Scientist: The target is a bacterial acyl-CoA thioesterase: MASEKQRETRRAEPLETFEVVFPQDLNPMHTMFGGAVVALMDKAAGIVVSRWARRPAVTASIDAIQFLTPLRQGQMVQISAHVVYVGKSSCMARVQVWGNDISSGDRHFCCEGYFTMVTMDANFRPVGLPLIPVESDEEKTQWEYARQIKQAMLERRDRARRMEEE

The starting design is a 70-residue minibinder: SYYPDREIESEEKDGEPRLRIRIKNSKSALLQKKKIKYESNGYIYTYNLNVYRDKDGDLIVLFSLRVRKA

The predicted pose of the binder on its target:
Amino acid sequence: MASEKQRETRRAEPLETFEVVFPQDLNPMHTMFGGAVVALMDKAAGIVVSRWARRPAVTASIDAIQFLTPLRQGQMVQISAHVVYVGKSSCMARVQVWGNDISSGDRHFCCEGYFTMVTMDANFRPVGLPLIPVESDEEKTQWEYARQIKQAMLERRDRARRMEEE
Amino acid sequence: SYYPDREIESEEKDGEPRLRIRIKNSKSALLQKKKIKYESNGYIYTYNLNVYRDKDGDLIVLFSLRVRKA
């Protein structure tokens, strides 16, 4: 079988998706709740990973989100997601969010985040992942940054496991 | 518009302003066609979103929002 051979390398194409701001996702100041923004980002992460891996994907962690500019009622939300790092049993998608003003067409950066995803078979058991090519300087930089985020997440998880055993 | 890989226009359809965005080199996107209408606080909100590819393969995003009293 193929399990003992070199893992397949498969390019993961970035995903662009677009959303409207729904009234139920607005705070009293008419901007989107951060949690609602994260839900849109999580959906995009799931789609980009599942398309590339050809398997359903679930979120294991969400890291490094900083909200720089709010999303306002009446704006179009633009979301970009792409796979930037692949480990043995998980991968990481970088998700970026912009708001687009209808009247001017100007785009402003809202936030980005890193989503650790695990792919599943039809019985919701984890399955292995292909590799991605990492060739440009930008890709290498993103890979290393994602690796550092994953390492910090693993250390937090290991601390939590020790606390449970105590 | 200032972004190198996108071209942005405000345009008008049926008397309503509409944002048209052309994104070059977008290879994977959800193609979308949504019309969403709801009422909130005495106003009716109508969103139109259409995301498709033109003949040259460029991603085209059309977006409008109309707000009127209920």

Where do they meet?

Colleague: Along a target strand running from L15 to E19 and the loops nearby. Binder S28 and L30 pair backbones with target E16, while binder L49, V51, L59 and V61 gather around target F18. All the structures and binding effects here are computed, and none is measured.

Scientist: Would K34P with L59T change how the binder holds the target?

Colleague: Yes, it is predicted to bind more weakly. Binder K34 forms a salt bridge with target E19, and L59 rests against target F18, but this candidate has no reliable docked position. Proline removes a charge and can disrupt a strand, while threonine offers less hydrophobic surface. Either could be responsible.

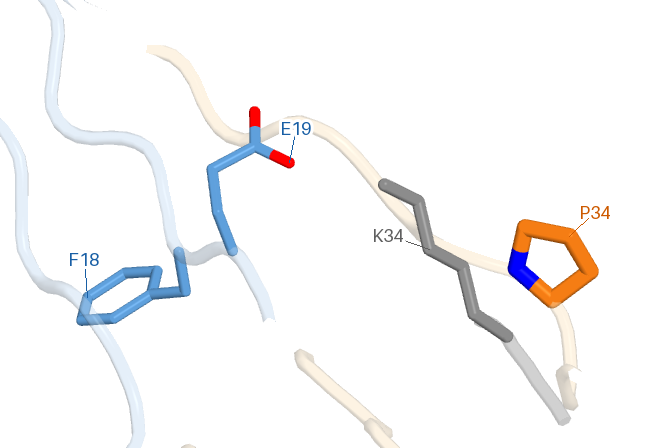
K34P near target F18 and E19, with the old side chain gray, the new one orange and target residues blue. Here and below, any dashes link polar atoms that lie close in one sampled model; only those that persist from model to model count as bonds in the text.

Scientist: Is the K27E and Y47R candidate going to bind worse?

Colleague: Yes, worse in the prediction, with no trustworthy placement on the target. Binder K27, in a loop, lies against target E13, and Y47 touches target V20 and hydrogen-bonds to the V21 backbone. Glutamate might repel E13, or arginine might suit V20 poorly; the pair doesn't tell us which.

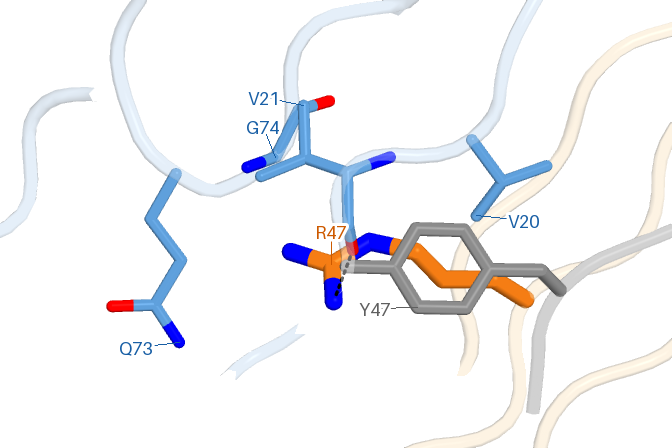
Y47R beside target V20, V21, Q73 and G74.

Scientist: Does K27R alone bind more tightly or more loosely than the baseline, our best design so far?

Colleague: Neither; it is expected to bind about as well. Arginine turns the contact with target E13 into a salt bridge, perhaps too exposed to water to add much. The starting design stays the baseline.

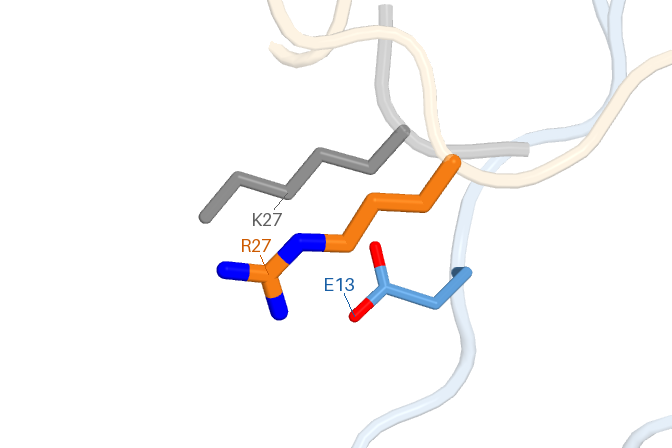
K27R next to target E13.

Scientist: Would I23V with K27M make any difference?

Colleague: No, essentially none to predicted binding. Binder I23 only grazes target F18 and Q78, and the shorter valine makes no lasting contact. Methionine gives up target E13 and just brushes P14. That suggests position 27 can do without its positive charge.

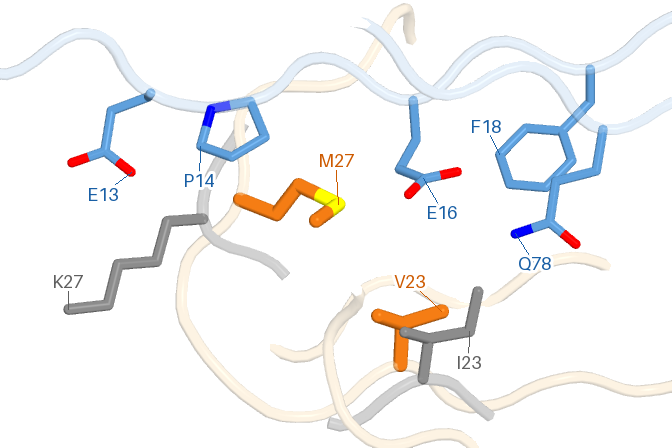
K27M and I23V with target E13, P14, E16, F18 and Q78.

Scientist: Will S40N with L49M bind worse?

Colleague: No, about equally, as modelled. Binder S40 has no regular partner, whereas asparagine reaches target P23. Methionine keeps leucine's contact with target F18 and adds M76. A flexible hydrophobic chain seems to fit here, but the added contacts don't improve the candidate.

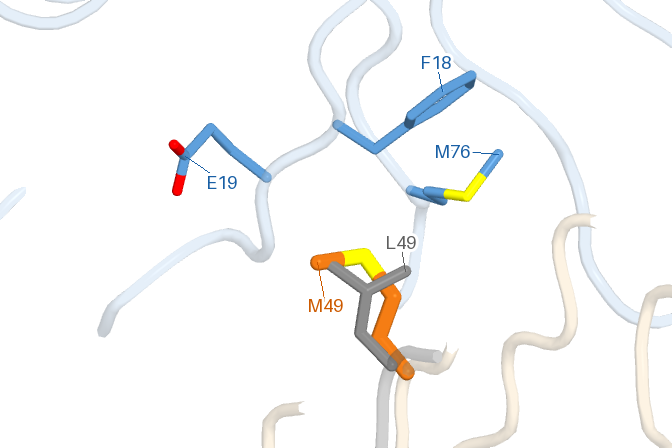
L49M among target F18, E19 and M76.

Scientist: Is binding tighter or looser with Y3D and L30Y?

Colleague: Neither; the prediction is about level. Binder Y3 leans on target R107, which aspartate hardly reaches despite its opposite charge. Y30 preserves the backbone bond to target E16 and the contact with T17, as strand pairing needs no particular side chain. Binder Y45 and L65 lose touch with target Q73 and G74, at no apparent net cost.

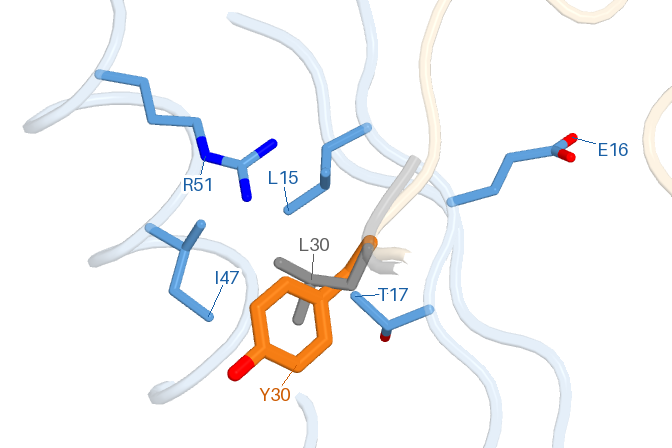
L30Y with target L15, E16, T17, I47 and R51.

Scientist: Would A29R with Q32Y bind any differently?

Colleague: No, predicted binding is essentially unchanged. Binder A29 skims target L15, E16 and R51, and arginine brings a like charge near R51. Y32 keeps glutamine's hydrogen bond to the target F18 backbone and also lies against that residue. Binder L30 gains target L15, while S28 loses its backbone bond to E16. Gains and losses may cancel.

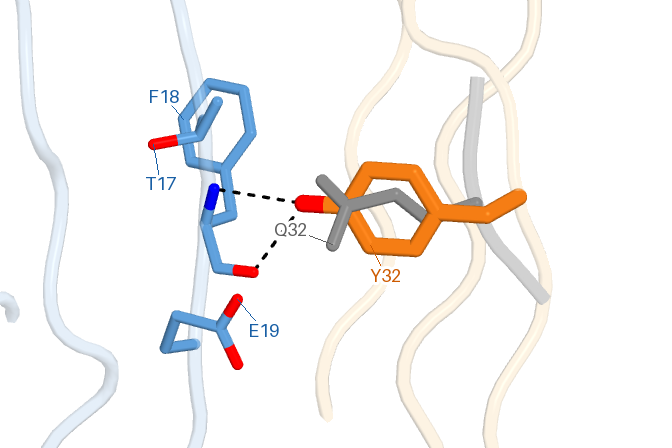
Q32Y beside target T17, F18 and E19.

Scientist: Is S28D going to bind worse?

Colleague: No, better, according to the prediction. Binder S28 touches target E13 and pairs with the E16 backbone. Aspartate keeps that pairing, adds a backbone bond to target P14, contacts L15 and forms a salt bridge with R51. Anchoring the strand this way plausibly outweighs the contacts that binder Y45 and L65 lose with target Q73 and G74. This candidate becomes the baseline.

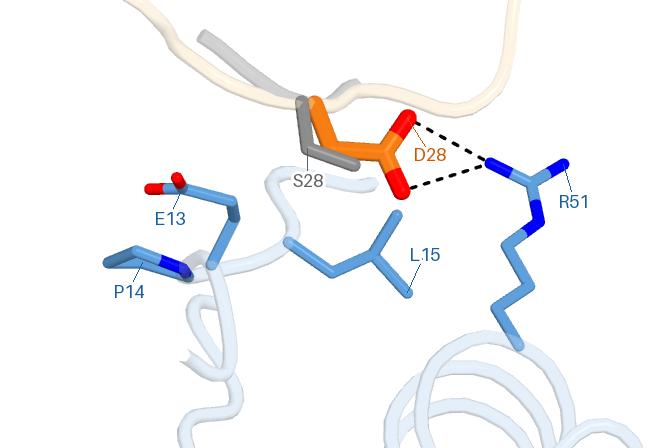
S28D with target E13, P14, L15 and R51.

Scientist: Does Y38F bind more tightly or more loosely than that baseline?

Colleague: Neither; its computed binding is similar. In this baseline, binder Y38 sits against target P23 and hydrogen-bonds to Q73. Phenylalanine keeps the ring contact and loses the bond, while binder L65 regains target G74. The hydroxyl looks dispensable.

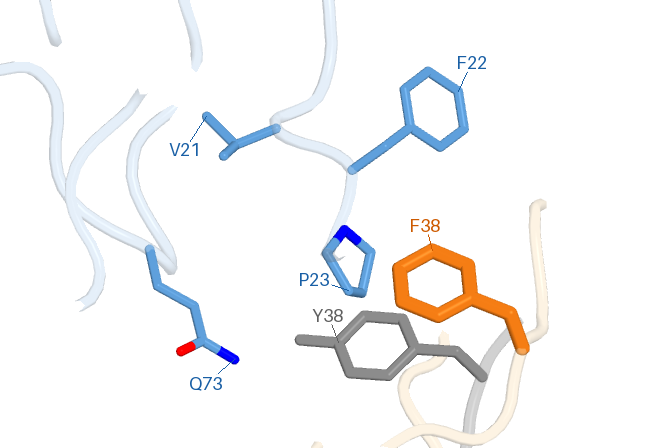
Y38F near target V21, F22, P23 and Q73.

Scientist: Would S26Y alter binding?

Colleague: Yes, it is predicted to weaken it. Binder S26, in a loop, scarcely meets target E16. Tyrosine lies across target P14, L15 and E16 and hydrogen-bonds to E16 and S80, and binder Y45 and L65 recover their contacts. However, binder I23 loses target F18, and D28 loses its backbone bond to P14. The ring may nudge its neighbours out of place, though the contacts don't clearly explain the decline.

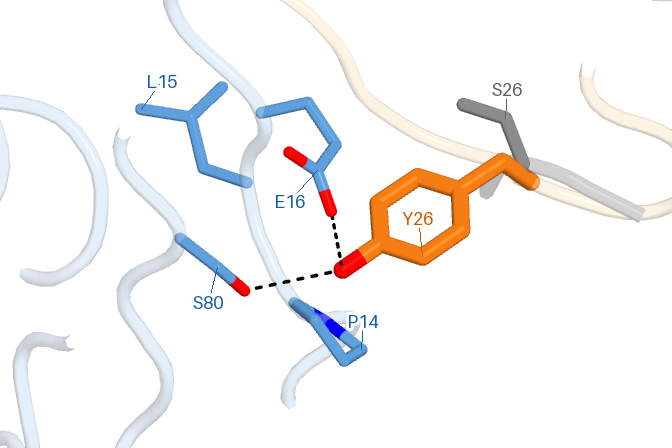
S26Y against target P14, L15, E16 and S80.

Scientist: Will V61Y bind worse?

Colleague: Yes, far worse in the prediction. Binder V61 sits on a strand against target F18 and M76, and with tyrosine there the complex has no dependable arrangement. The likely reason is that a large ring with a polar tip can't fit this snug hydrophobic spot.

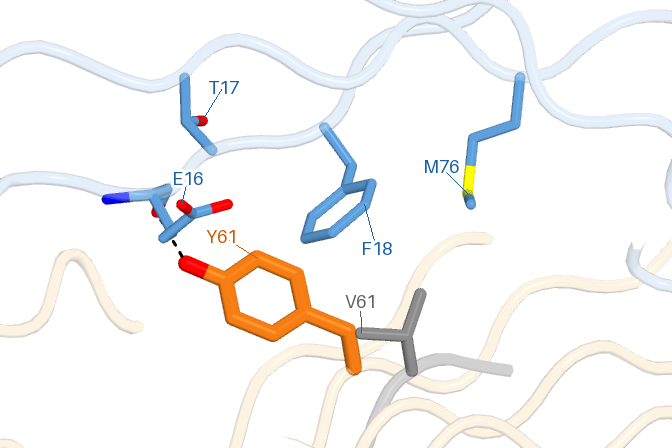
V61Y with target E16, T17, F18 and M76.

Scientist: Is Y47D a tighter or a looser binder?

Colleague: Neither; it is modelled as about equal. Binder Y47 rests on target V20, while aspartate only brushes V20 and G74. Binder Y38, L49 and F63 pick up contacts with target Q73, M76 and G74 respectively, which may compensate. So the earlier K27E and Y47R result probably isn't just a matter of losing this ring.

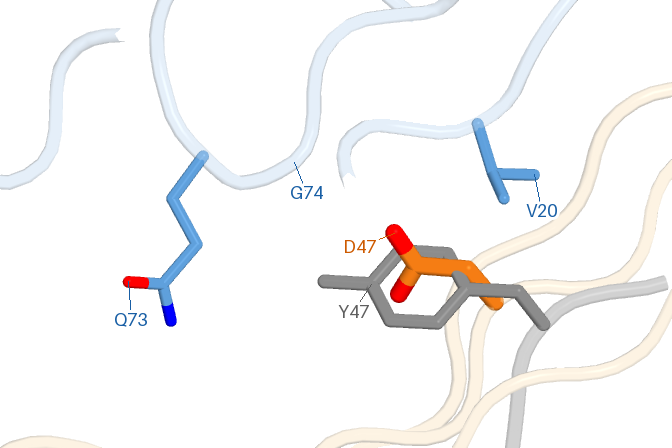
Y47D near target V20, Q73 and G74.

Scientist: Would L30V with L59A bind differently from the baseline?

Colleague: Yes, much more weakly, by prediction. Valine keeps the backbone bond to target E16 and the T17 contact, but trades I47 for L15. Alanine no longer reaches target F18 as binder L59 does. Among other shifts, binder R6 loses its bond to target N100, and D28 loses its P14 backbone bond and nears the like-charged E13. Smaller side chains may leave gaps, though neither replacement is isolated.

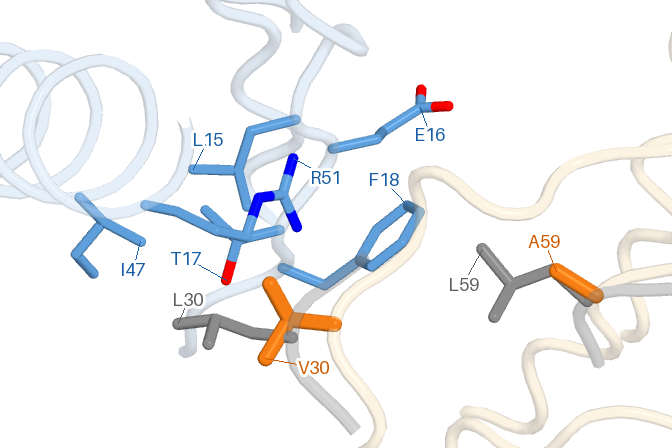
L30V and L59A with target L15, E16, T17, F18, I47 and R51.

Scientist: Is L30I with Y45W going to bind worse?

Colleague: No, it is expected to bind better. Isoleucine retains leucine's contacts with target E16, T17 and I47 and adds L15. Binder Y45 has no stable contact in the baseline, but the larger tryptophan reaches target Q73. Binder Y38, S40 and N41 gain hydrogen bonds to the target V21 backbone, Q73 and H30 respectively, although D28 loses its P14 bond. A closer fit in both regions may explain the gain, which belongs to the pair. Both replacements join the baseline.

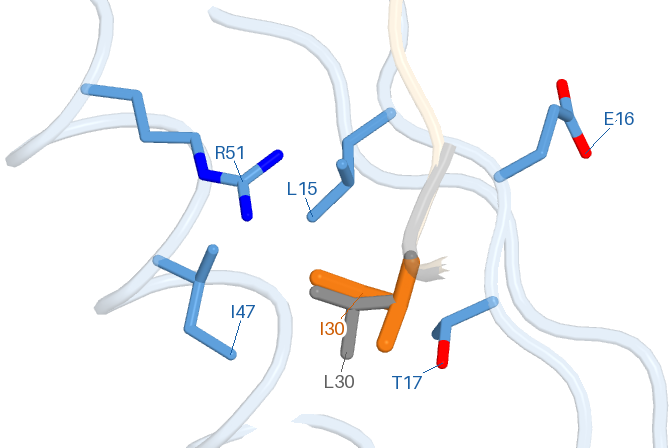
L30I among target L15, E16, T17, I47 and R51.

Scientist: Does K34R tighten or loosen binding?

Colleague: Neither, as far as the prediction goes. Arginine forms a salt bridge with target E19 just as lysine does, so either positive side chain seems to serve. Binder L19 and Y38 gain target G105 and F22, while L49 loses V20.

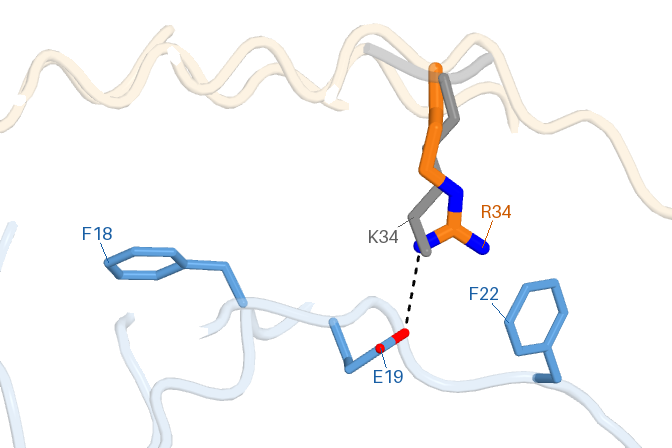
K34R beside target F18, E19 and F22.

Scientist: Would S40Y make a difference?

Colleague: No, essentially none is predicted. Binder S40 now hydrogen-bonds to target Q73. Tyrosine spreads over target P23, L26, H30 and Q73 and bonds to H30 instead. The contacts don't explain why that larger footprint brings no benefit.

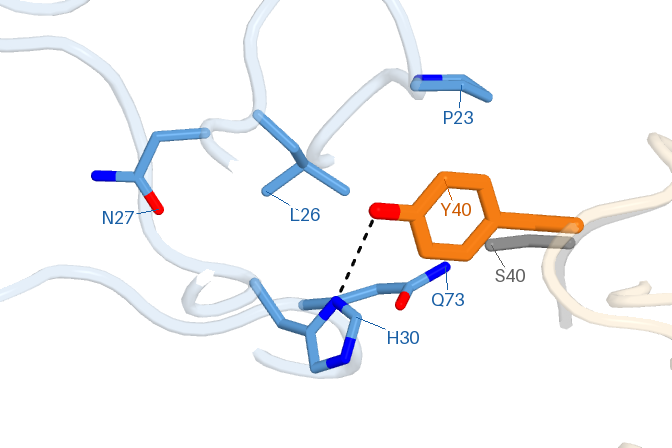
S40Y with target P23, L26, N27, H30 and Q73.

Scientist: Will V51I bind worse?

Colleague: No, about equally in the model. Both side chains touch target F18. With isoleucine, binder L59 loses F18 and L19 gains target G105, so the extra carbon may simply redistribute the packing.

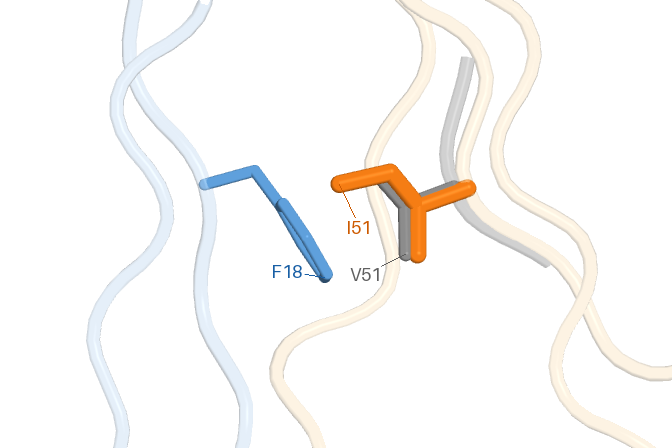
V51I against target F18.

Scientist: Does P17K bind more tightly or more loosely?

Colleague: More tightly than the baseline, the prediction says. Binder P17, on a strand, hardly touches target I102. Lysine lies against I102 and hydrogen-bonds to target S103. Binder L19 gains target G105, K27 gains P14 and D28 recovers its P14 backbone bond, while I23 and L59 lose F18 and E16 respectively. Lysine's reach probably helps, and removing proline may also ease the strand. P17K is carried forward.

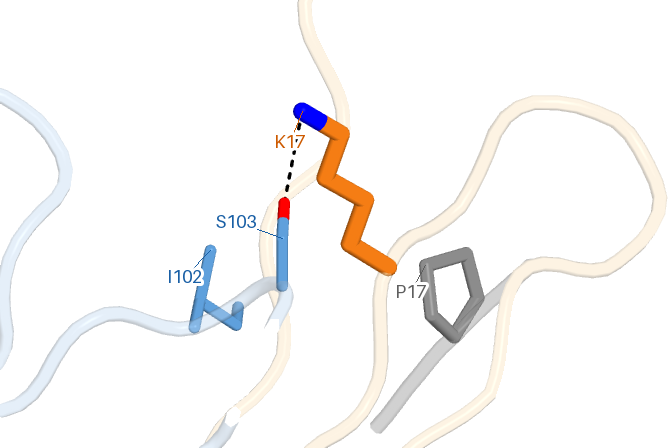
P17K next to target I102 and S103.

Scientist: Would D28P change binding?

Colleague: Yes, it is predicted to be weaker. Proline touches target E13 and P14 and keeps a backbone bond with E16, but loses aspartate's P14 bond, L15 contact and R51 salt bridge. Binder K27 and I30 also lose target E13 and I47. Proline has neither a charge nor a backbone NH, which could account for this.

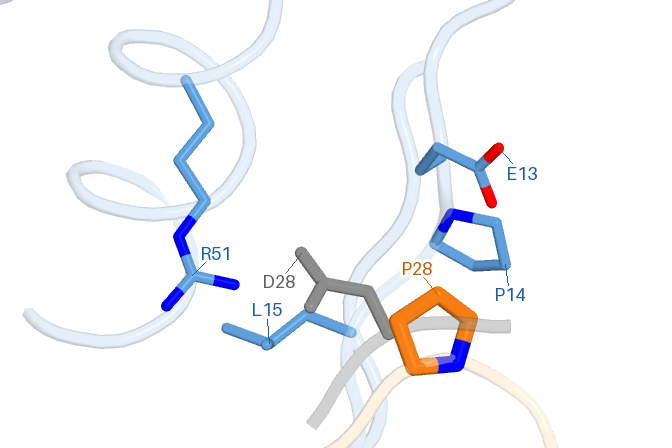
D28P with target E13, P14, L15 and R51.

Scientist: Which design comes out best overall?

Colleague: The one carrying S28D, L30I, Y45W and P17K. It is predicted to bind far better than the start, with a confidently modelled interface.

Its sequence is: SYYPDREIESEEKDGEKRLRIRIKNSKDAILQKKKIKYESNGYIWTYNLNVYRDKDGDLIVLFSLRVRKA

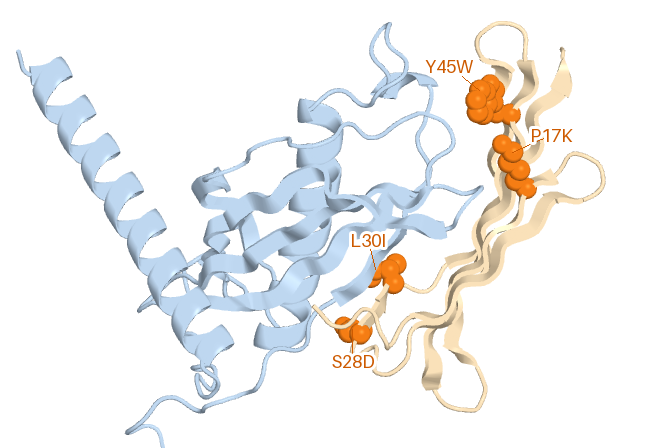
The whole final complex, with the target pale blue, the binder pale orange and side chains that differ from the start as orange spheres.

Scientist: What does this target want from a binder?

Colleague: The predictions favor a strand paired with target P14 and E16, with aspartate at binder position 28 facing target R51. They favor moderately sized hydrophobic side chains at binder 49, 51, 59 and 61 around target F18 and M76, and lysine over proline at 17, beside target I102 and S103. Isoleucine at 30, against target L15, T17 and I47, and tryptophan at 45, against Q73, are supported as a pair. Lysine or arginine at 34 complements target E19.

They argue against tyrosine at binder 26 or 61 and proline at 28. Shrinking 59 is suspect, as are K34P, L30V, K27E and Y47R, but each appears only alongside another replacement. Extra contacts at 27 or 40 bring no predicted gain, so a larger footprint alone is a poor guide.